# Fitting a Small Helical Binder to a Glutathione Peroxidase

## The starting design and how it sits

The target is a glutathione peroxidase from Pseudoalteromonas, a member of an enzyme family that breaks down peroxides. The sequence used here may be one domain of it.

Target sequence: MDNIYRYSIDLLNGKKLPMSTFEGKTLLIVNIASKCSFANQVAGLESLYREYKKDGFEILAVPCDQFGHSEPLSGEPLLDSYNKYFTASFYISQKHHVLGPDAHPIFNYLKTHTRGIVQNRAIKWNFTKFLVNSKGELVARYAPRTKPESLKTAIESQLYDESRLVQLAKV

The binder is a 75-residue miniprotein.

Starting design: QSDAEDLIAFLNELLGVVKRGEFNAEQAYDAIKEFGVDLDVDKNGNVVFKSEVPLSDDEFAEVKSIIQEIVRTLQ

A model of the two together, with the target as the first chain:
């Protein structure tokens, strides 16, 4: 099985999350940084989550300091900062690397499995988005400047039966 | 905030990163390309670019100025 479910990640609250928790769900994975100029995208992510959670949508945000040191805190100080400055009801992990030899294994998977072309595409800035289907397979990667609200159609395409959507469009 | 404002904000953050020596040239140019800017730099440091983001004349001048400073700092 070439999917993300064999991995696990430690959550910001200290709990270990097996990625198999997301089986049957559409998942958006995003590397984030709270001091980045794009940190306002966290509110857009929360809006997406609230809109689609009931239909099987989940978000996993991964704090990362590798792009401009815009995520300086770790551990409990990071948790306290996020609780103070963000309204985010989705999953947030501990801070992890997304590049280099210490990158979390999930990101090694995501950078090599960008569908549509067979390339190793390194993560290059904060707020890169990865859309994962209900079988744990990466279906799309979105650049940092892509705003969360622009992802609604792609999310709906994964949440609602793709062959049914195609069949209805033919009528 | 417009896509042009997002690009300018990103470029100013990247300039800070480059001035601190945290990115090499390959990392900086890869990040610029990820934001939809095709950058060409000749051996004299002259910058020509195409942007996927529509830019007004003032925004284009500002983007060009920041990119030229990034290139200068990397040399």
């Amino acid at each position: 099985m070439d999917n993300i479910y064999r991995y696990s990640i430690d959550l910001l609250n200290g709990k270990k999350l097996p990625m198999s928790t997301f089986e049957g769900k559409t998942l958006l994975i995003v590397n984030i940084a709270s001091k980045c100029s794009f940190a306002n995208q966290v509110a857009g992510l929360e809006s997406l989550y609230r809109e689609y959670k009931k239909d099987g949508f989940e978000i996993l945000a991964v704090p990362c300091d590798q792009f401009g040191h815009s995520e300086p805190l770790s551990g409990e100080p990071l948790l306290d900062s996020y609780n103070k400055y963000f309204t985010a009801s989705f999953y947030i992990s501990q801070k992890h690397h997304v590049l280099g030899p210490d990158a979390h294994p999930i990101f090694n998977y995501l950078k090599t499995h960008t569908r549509g072309i067979v390339q190793n595409r390194a993560i290059k800035w904060n707020f890169t988005k990865f859309l994962v289907n209900s079988k744990g397979e990466l279906v799309a990667r979105y650049a940092p400047r892509t705003k969360p609200e622009s992802l609604k159609t792609a999310i709906e395409s994964q949440l609602y039966d793709e062959s049914r959507l195609v069949q209805l469009a033919k009528v | 905030q417009s896509d042009a404002e997002d690009l300018i904000a990103f470029l100013n953050e990247l300039l800070g990163v480059v001035k601190r020596g945290e990115f090499n040239a390959e990392q900086a140019y890869d990040a610029i390309k990820e934001f939809g800017v095709d950058l060409d730099v000749d051996k004299n440091g002259n910058v020509v670019f195409k942007s996927e983001v529509p830019l007004s004349d003032d925004e284009f001048a500002e983007v060009k100025s920041i990119i030229q400073e990034i290139v200068r700092t990397l040399q």

Every structure and every outcome below is computed by a structure prediction model; no assay has measured any of it, and whether any of these designs really binds is unknown.

The starting design lays two helices and some loop residues against the target. On binder helix 1, D3 and D6 form salt bridges with target K147, and D6 also rests on target F38. F10 and L14 lie against target W125, while E13 sits over target C36 and S37 and hydrogen-bonds to S37. In the loop that follows, binder E22 meets target H69, and F23 reaches F67 and W125. On binder helix 2, D30 and E34 lie near target K124, and F35 nestles among F38, W125, P144 and R145. Further along, binder E52 pairs with target R145.

Each candidate changes the baseline, which is the best design so far. A candidate becomes the new baseline only if it is predicted to be better.

## Binder helix 2 beside K124

Could you give me your best estimate of whether E34Q strengthens, weakens or preserves binding to the target?

Prediction: Weakens, by this estimate, and the baseline stays as it is. In the baseline, E34 lies against target K124 and P144. With Q34 the model no longer settles on a trustworthy placement, so there are no new contacts to compare. Glutamine is nearly the same size as glutamate but carries no charge, so a likely reason is the loss of a negative group beside the positive K124.

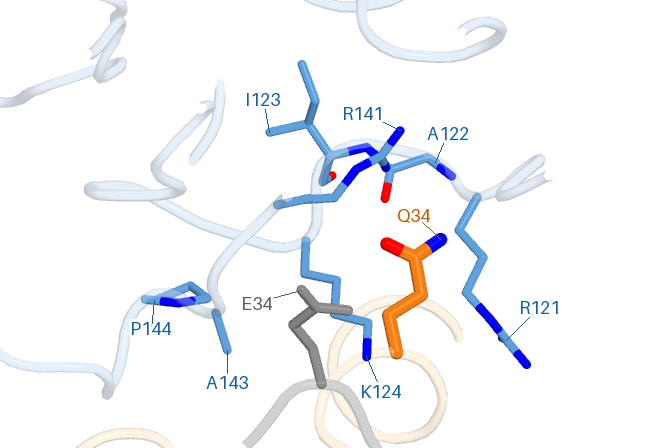
Close-up of E34Q, with the old side chain in gray, the new one in orange and target residues R121, A122, I123, K124, R141, A143 and P144 in blue. In every panel, a dashed line is a polar contact in that particular model; some don't hold up in repeat predictions, and the text doesn't count them.

## Binder helix 1 along W125

Tighter or looser binding after V17T?

Prediction: Neither, really; the candidate ranks about level and the baseline is kept. V17 only grazes target G68 and W125, and T17 does the same. Elsewhere, binder E34 gains a salt bridge with K124, while Q1 loses a backbone hydrogen bond to K147 and E13 loses its packing against S37. Threonine is close to valine in size but more polar, and a position with so light a touch probably has little stake in that difference.

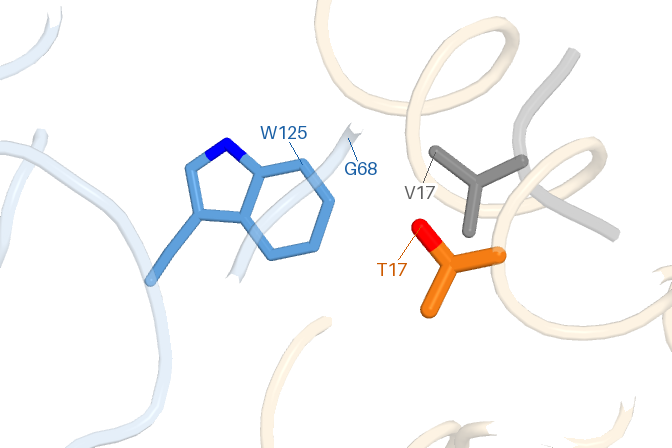
Close-up of V17T, with target residues G68 and W125.

Is the L14E variant an improvement over the baseline for binding the target?

Prediction: No, it's a step backward, and the baseline is unchanged. L14 sits in the middle of helix 1 with its greasy side chain against target W125. Once it becomes E14, the model offers no placement worth relying on. The probable reason is polarity: a charged side chain is a poor partner for the broad aromatic face of a tryptophan.

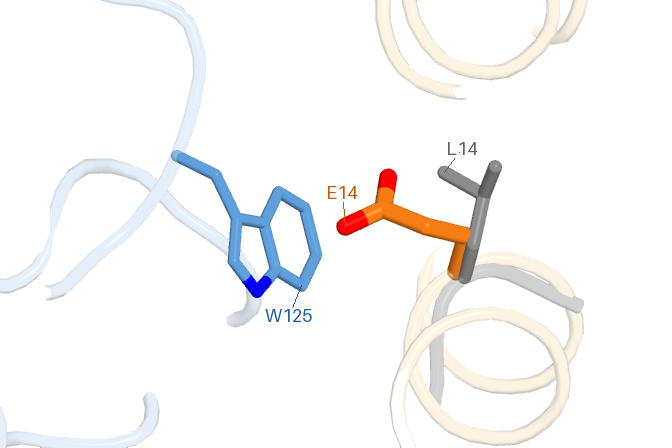
Close-up of L14E, with the variant laid onto the earlier design's pose and target residue W125 shown.

How is the thermodynamic favourability of binding affected by F10A?

Prediction: It goes up, and F10A becomes the new baseline. F10 packs against target W125; the much smaller A10 rests on target F38 instead. Other contacts disappear: binder D6 loses both its packing on F38 and its salt bridge with K147, and F35 no longer touches P144. A tally of contacts would not foresee a gain here. Perhaps the smaller side chain relieves crowding on this face of the helix, but the contacts do not prove it.

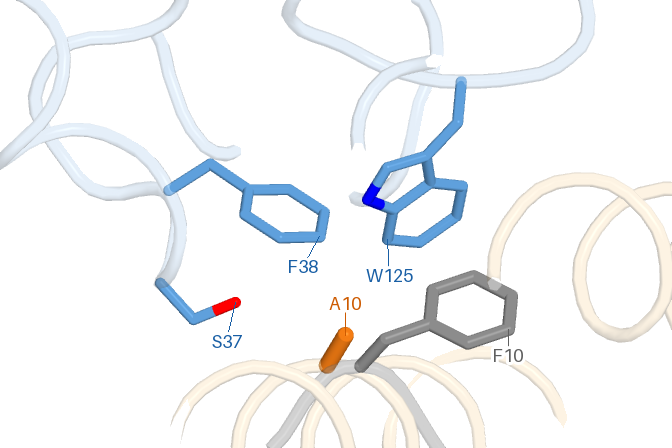
Close-up of F10A, with target residues S37, F38 and W125.

## K124 and P144 again, and the C36–S37 loop

What does E34Y do to the binder's affinity for the target?

Prediction: Lowers it, by a large margin, so the baseline with A10 stands. E34 now lies against target K124 and P144 and also makes a backbone hydrogen bond to R145. For Y34 the model gives no dependable pose. Tyrosine removes the negative charge, as glutamine did, and adds a bulky ring. The lost charge is the reason that fits both substitutions, though the added bulk may contribute here.

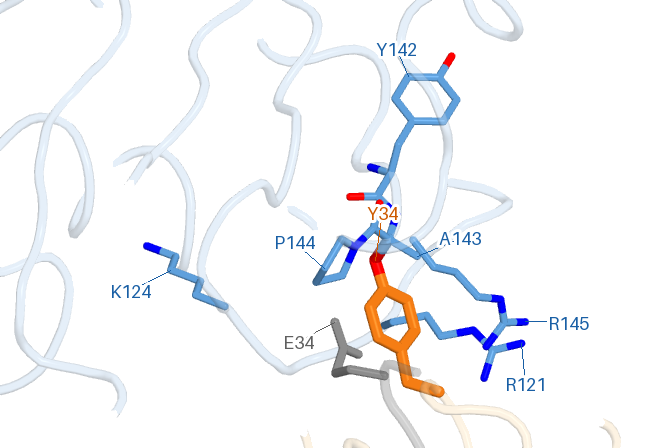
Close-up of E34Y, with target residues R121, K124, Y142, A143, P144 and R145.

Would E13L be a gain or a loss for binding to the target?

Prediction: A loss, and a large one; the baseline is retained. E13 faces the target loop holding C36 and S37. It packs on both residues and on W125, and its side chain hydrogen-bonds to S37, including the S37 backbone. With L13, confidence in the pose is lost. Leucine is greasy and cannot form side-chain hydrogen bonds, so it probably leaves the polar S37 without its partner.

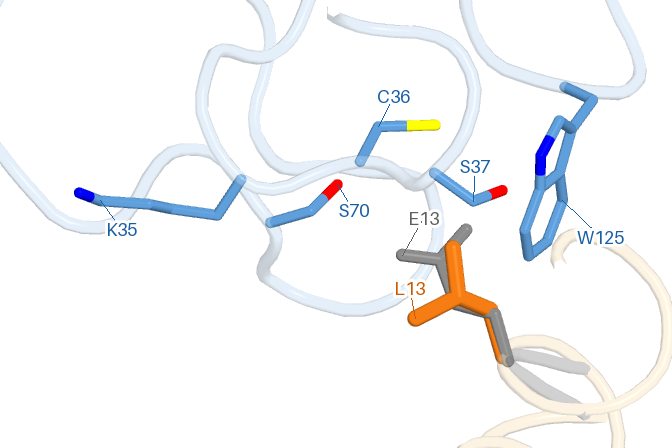
Close-up of E13L, with the variant laid onto the earlier design's pose and target residues K35, C36, S37, S70 and W125 shown.

Could you give me your best estimate of whether E13R strengthens, weakens or preserves binding to the target?

Prediction: Weakens, by this estimate, and severely; the baseline does not move. The starting contacts are those just described: packing on target C36, S37 and W125, plus hydrogen bonds to S37. R13 yields no reliable pose. Unlike leucine, arginine can form hydrogen bonds, so polarity alone does not seem to be enough. What leucine and arginine share is the loss of glutamate's negative group, which is the likelier problem.

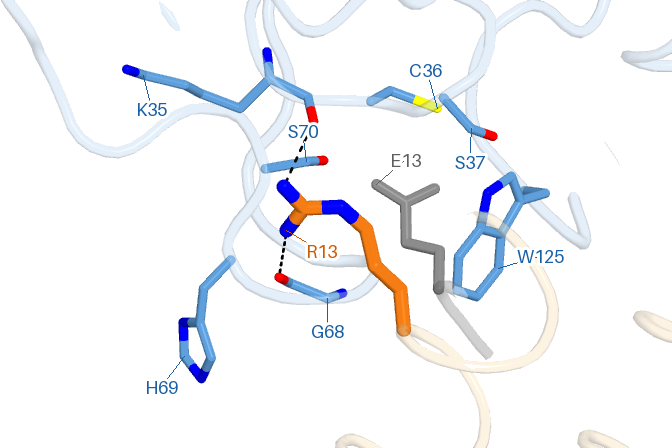
Close-up of E13R, with target residues K35, C36, S37, G68, H69, S70 and W125.

Tighter or looser binding after E34K?

Prediction: Looser, by a wide margin, with no change of baseline. On binder helix 2, E34 again starts out against target K124 and P144, with its backbone hydrogen-bonded to R145. K34 leaves the model without a convincing arrangement. Here the charge is reversed rather than simply removed, and like charges repel, so a lysine facing target K124 is probably unwelcome.

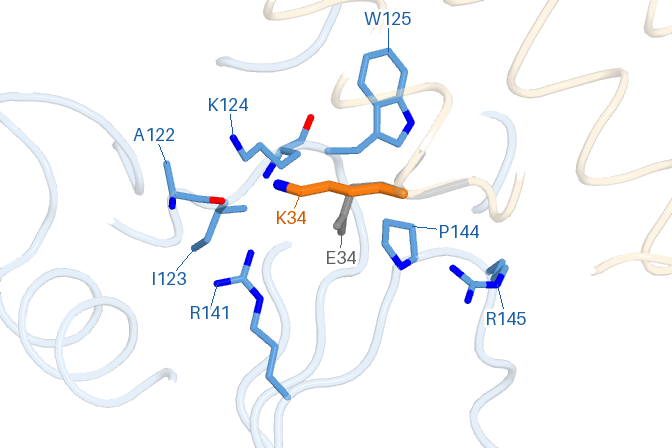
Close-up of E34K, with the variant laid onto the earlier design's pose and target residues A122, I123, K124, W125, R141, P144 and R145 shown.

## Binder helix 1 between S37 and W125

Is the A9G variant an improvement over the baseline for binding the target?

Prediction: Yes, an improvement, and A9G joins F10A in the new baseline. Position 9 makes only a glancing contact with target S37, before and after. The differences lie at its neighbours: the backbones of binder D6 and A10 both gain hydrogen bonds to S37, and D6 packs on F38 again. E13 gives up one hydrogen bond to S37 but keeps the one to its backbone. Glycine has no side chain beyond a hydrogen, which may let the helix backbone come nearer to S37.

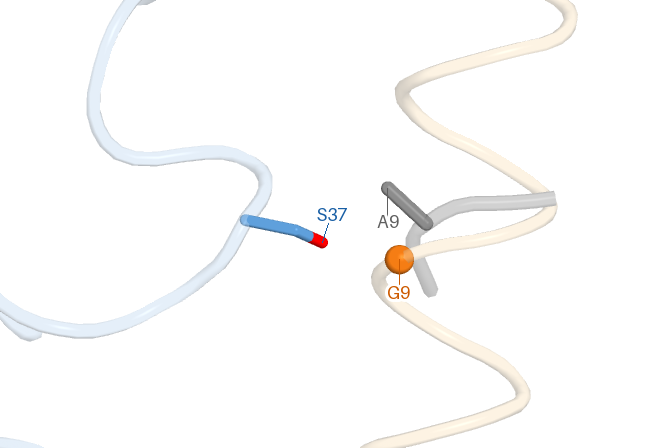
Close-up of A9G, with target residue S37.

How is the thermodynamic favourability of binding affected by L14I?

Prediction: It goes down, steeply, and the baseline remains. L14 still packs on target W125, whereas I14 brings no pose the model can vouch for. Isoleucine is as greasy as leucine and contains the same atoms, so loss of hydrophobicity cannot be the explanation. Its branch sits closer to the backbone, and that change of shape is probably what W125 tolerates poorly.

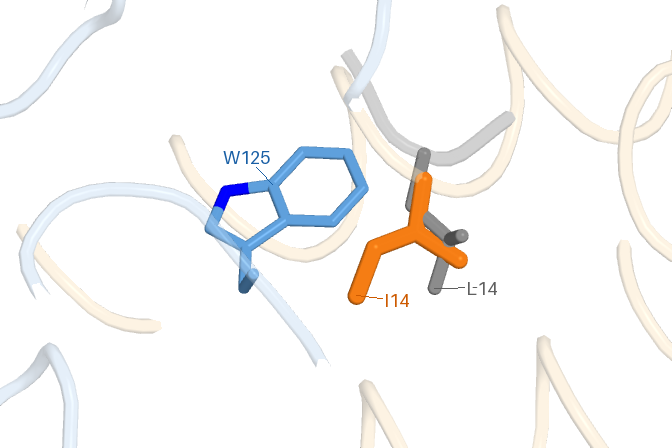
Close-up of L14I, with target residue W125.

## Binder loop positions 43 and 53

What does K43D do to the binder's affinity for the target?

Prediction: Nothing meaningful; affinity holds steady, and the baseline is kept. K43 lies in a binder loop and has no lasting contact with the target, and neither does D43. Swapping a positive charge for a negative one is a drastic change, but at this distance there is probably no target residue close enough to respond.

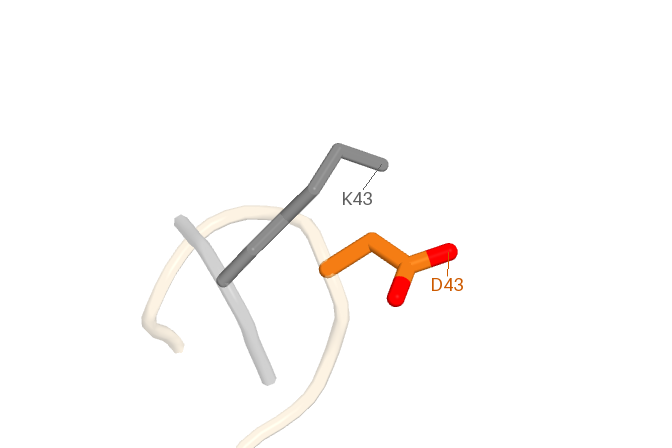
Close-up of K43D, with no target residue near enough to be drawn.

Would V53E be a gain or a loss for binding to the target?

Prediction: Neither one; the candidate comes out about even and the baseline carries on. V53 is next in sequence to E52, the binder residue that pairs with target R145, yet V53 itself has no stable contact with the target. E53 has none either. The added negative charge apparently finds nothing to work with, which shows that being next to a contact residue in sequence does not make a position part of the interface.

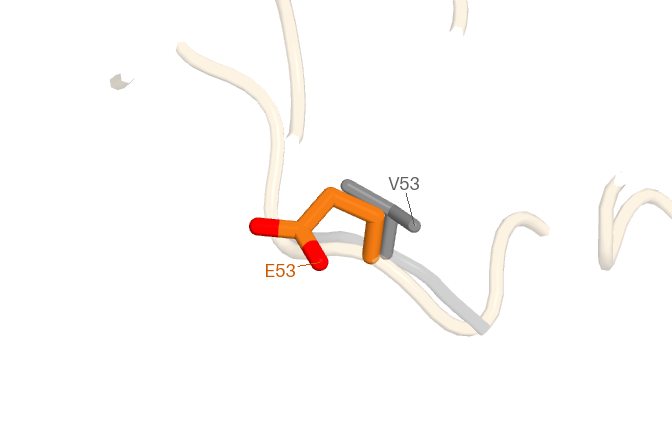
Close-up of V53E, with no target residue near enough to be drawn.

## Back to S37, then the F38 side

Could you give me your best estimate of whether E13K strengthens, weakens or preserves binding to the target?

Prediction: Weakens, by this estimate, and heavily; the baseline holds. In the current baseline, E13 packs on target C36 and S37, and its side chain hydrogen-bonds to the S37 backbone. K13 gives no pose that can be trusted. Lysine, like arginine, puts a positive charge where a negative one sat, and the same inference serves: this spot appears to need the acidic group itself.

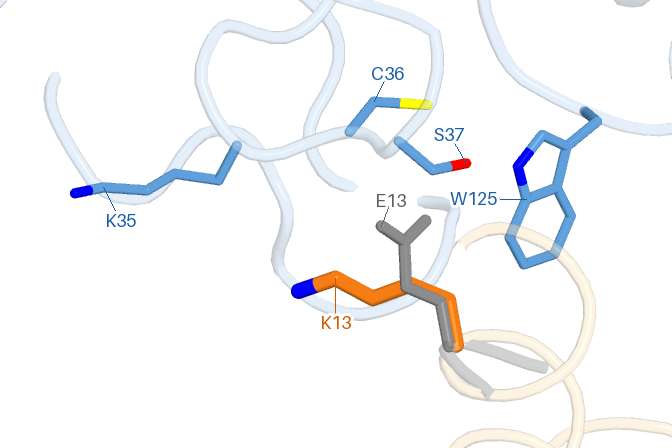
Close-up of E13K, with target residues K35, C36, S37 and W125.

Tighter or looser binding after F35N?

Prediction: Looser, and by a lot, so the baseline survives. F35, on binder helix 2, packs firmly on target F38 and W125. N35 merely brushes those two along with P144 and R145. Nearby, binder A31 picks up packing on W125 while V17 loses its own. Asparagine is small and polar, so it probably cannot replace the aromatic surface that phenylalanine offers to F38 and W125.

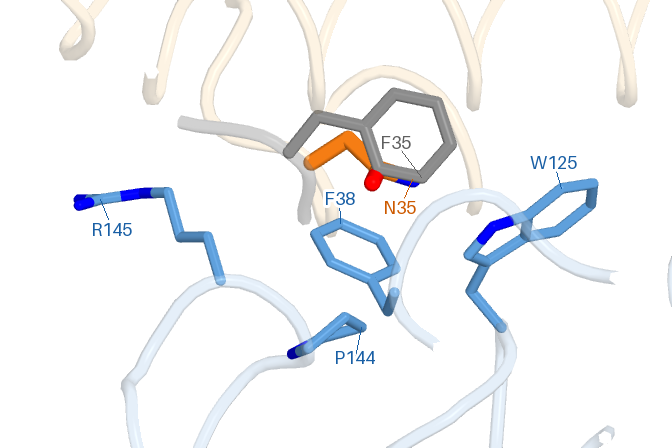
Close-up of F35N, with target residues F38, W125, P144 and R145.

Is the D6I variant an improvement over the baseline for binding the target?

Prediction: Yes, an improvement, and D6I enters the baseline. D6 contributes a backbone hydrogen bond to target S37 and packing on F38; its salt bridge with K147 has been absent since F10A. I6 keeps the backbone bond and packs on both S37 and F38. Binder K33 gains a backbone hydrogen bond to R145, while A10 loses its own to S37. A greasy side chain is likely a better match than a charged one for the aromatic F38.

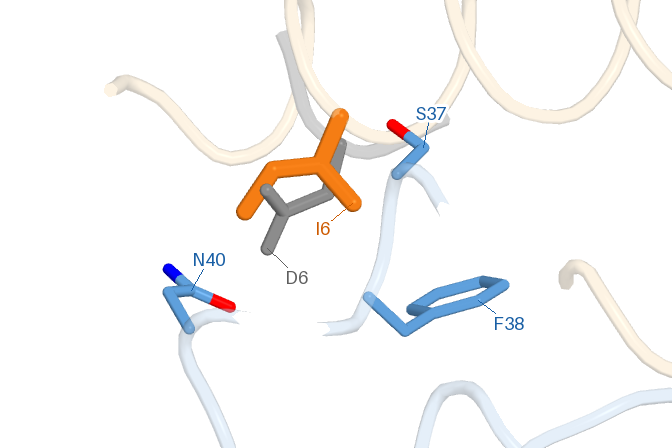
Close-up of D6I, with target residues S37, F38 and N40.

## The design that comes out ahead

The overall best candidate is the last baseline, which carries D6I/A9G/F10A. It is predicted to bind far better than the starting design, and its modelled interface is confident.

Final design: QSDAEILIGALNELLGVVKRGEFNAEQAYDAIKEFGVDLDVDKNGNVVFKSEVPLSDDEFAEVKSIIQEIVRTLQ

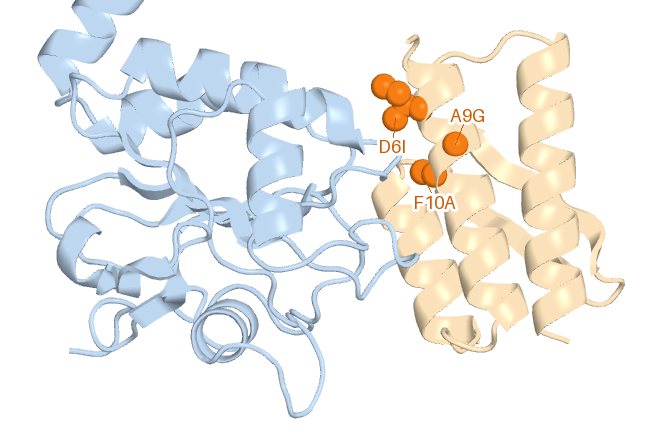
The whole final complex, with the target in pale blue, the binder in pale orange and the side chains that differ from the start as orange spheres.

## What this target wants from a binder

The predictions favor a binder whose helix 1 fits closely against S37, F38 and W125 of the target. Position 14 should stay leucine: both a charged and a differently branched replacement are predicted to fail. Position 13 should stay glutamate, since leucine, arginine and lysine all fare far worse beside C36 and S37. Along the same helix, a greasy residue at 6, glycine at 9 and alanine at 10 are each favored when introduced, although the reason for the gain at 10 remains uncertain.

On helix 2, position 35 calls for a large aromatic side chain against F38 and W125; asparagine is the only alternative tried. Position 34 calls for glutamate near K124, as neutral, bulky and positive replacements all lose ground.

Binder D3, E22, F23, D30 and E52 also touch the target in the final model, but no substitution tests them, so keeping them is merely prudent. Positions 17, 43 and 53 tolerated the one change tried at each, which makes them reasonable places to adjust other properties.

Above all, avoid positive charge at positions 13 and 34, polar replacements at 14 and 35, and the assumption that a larger side chain always grips better.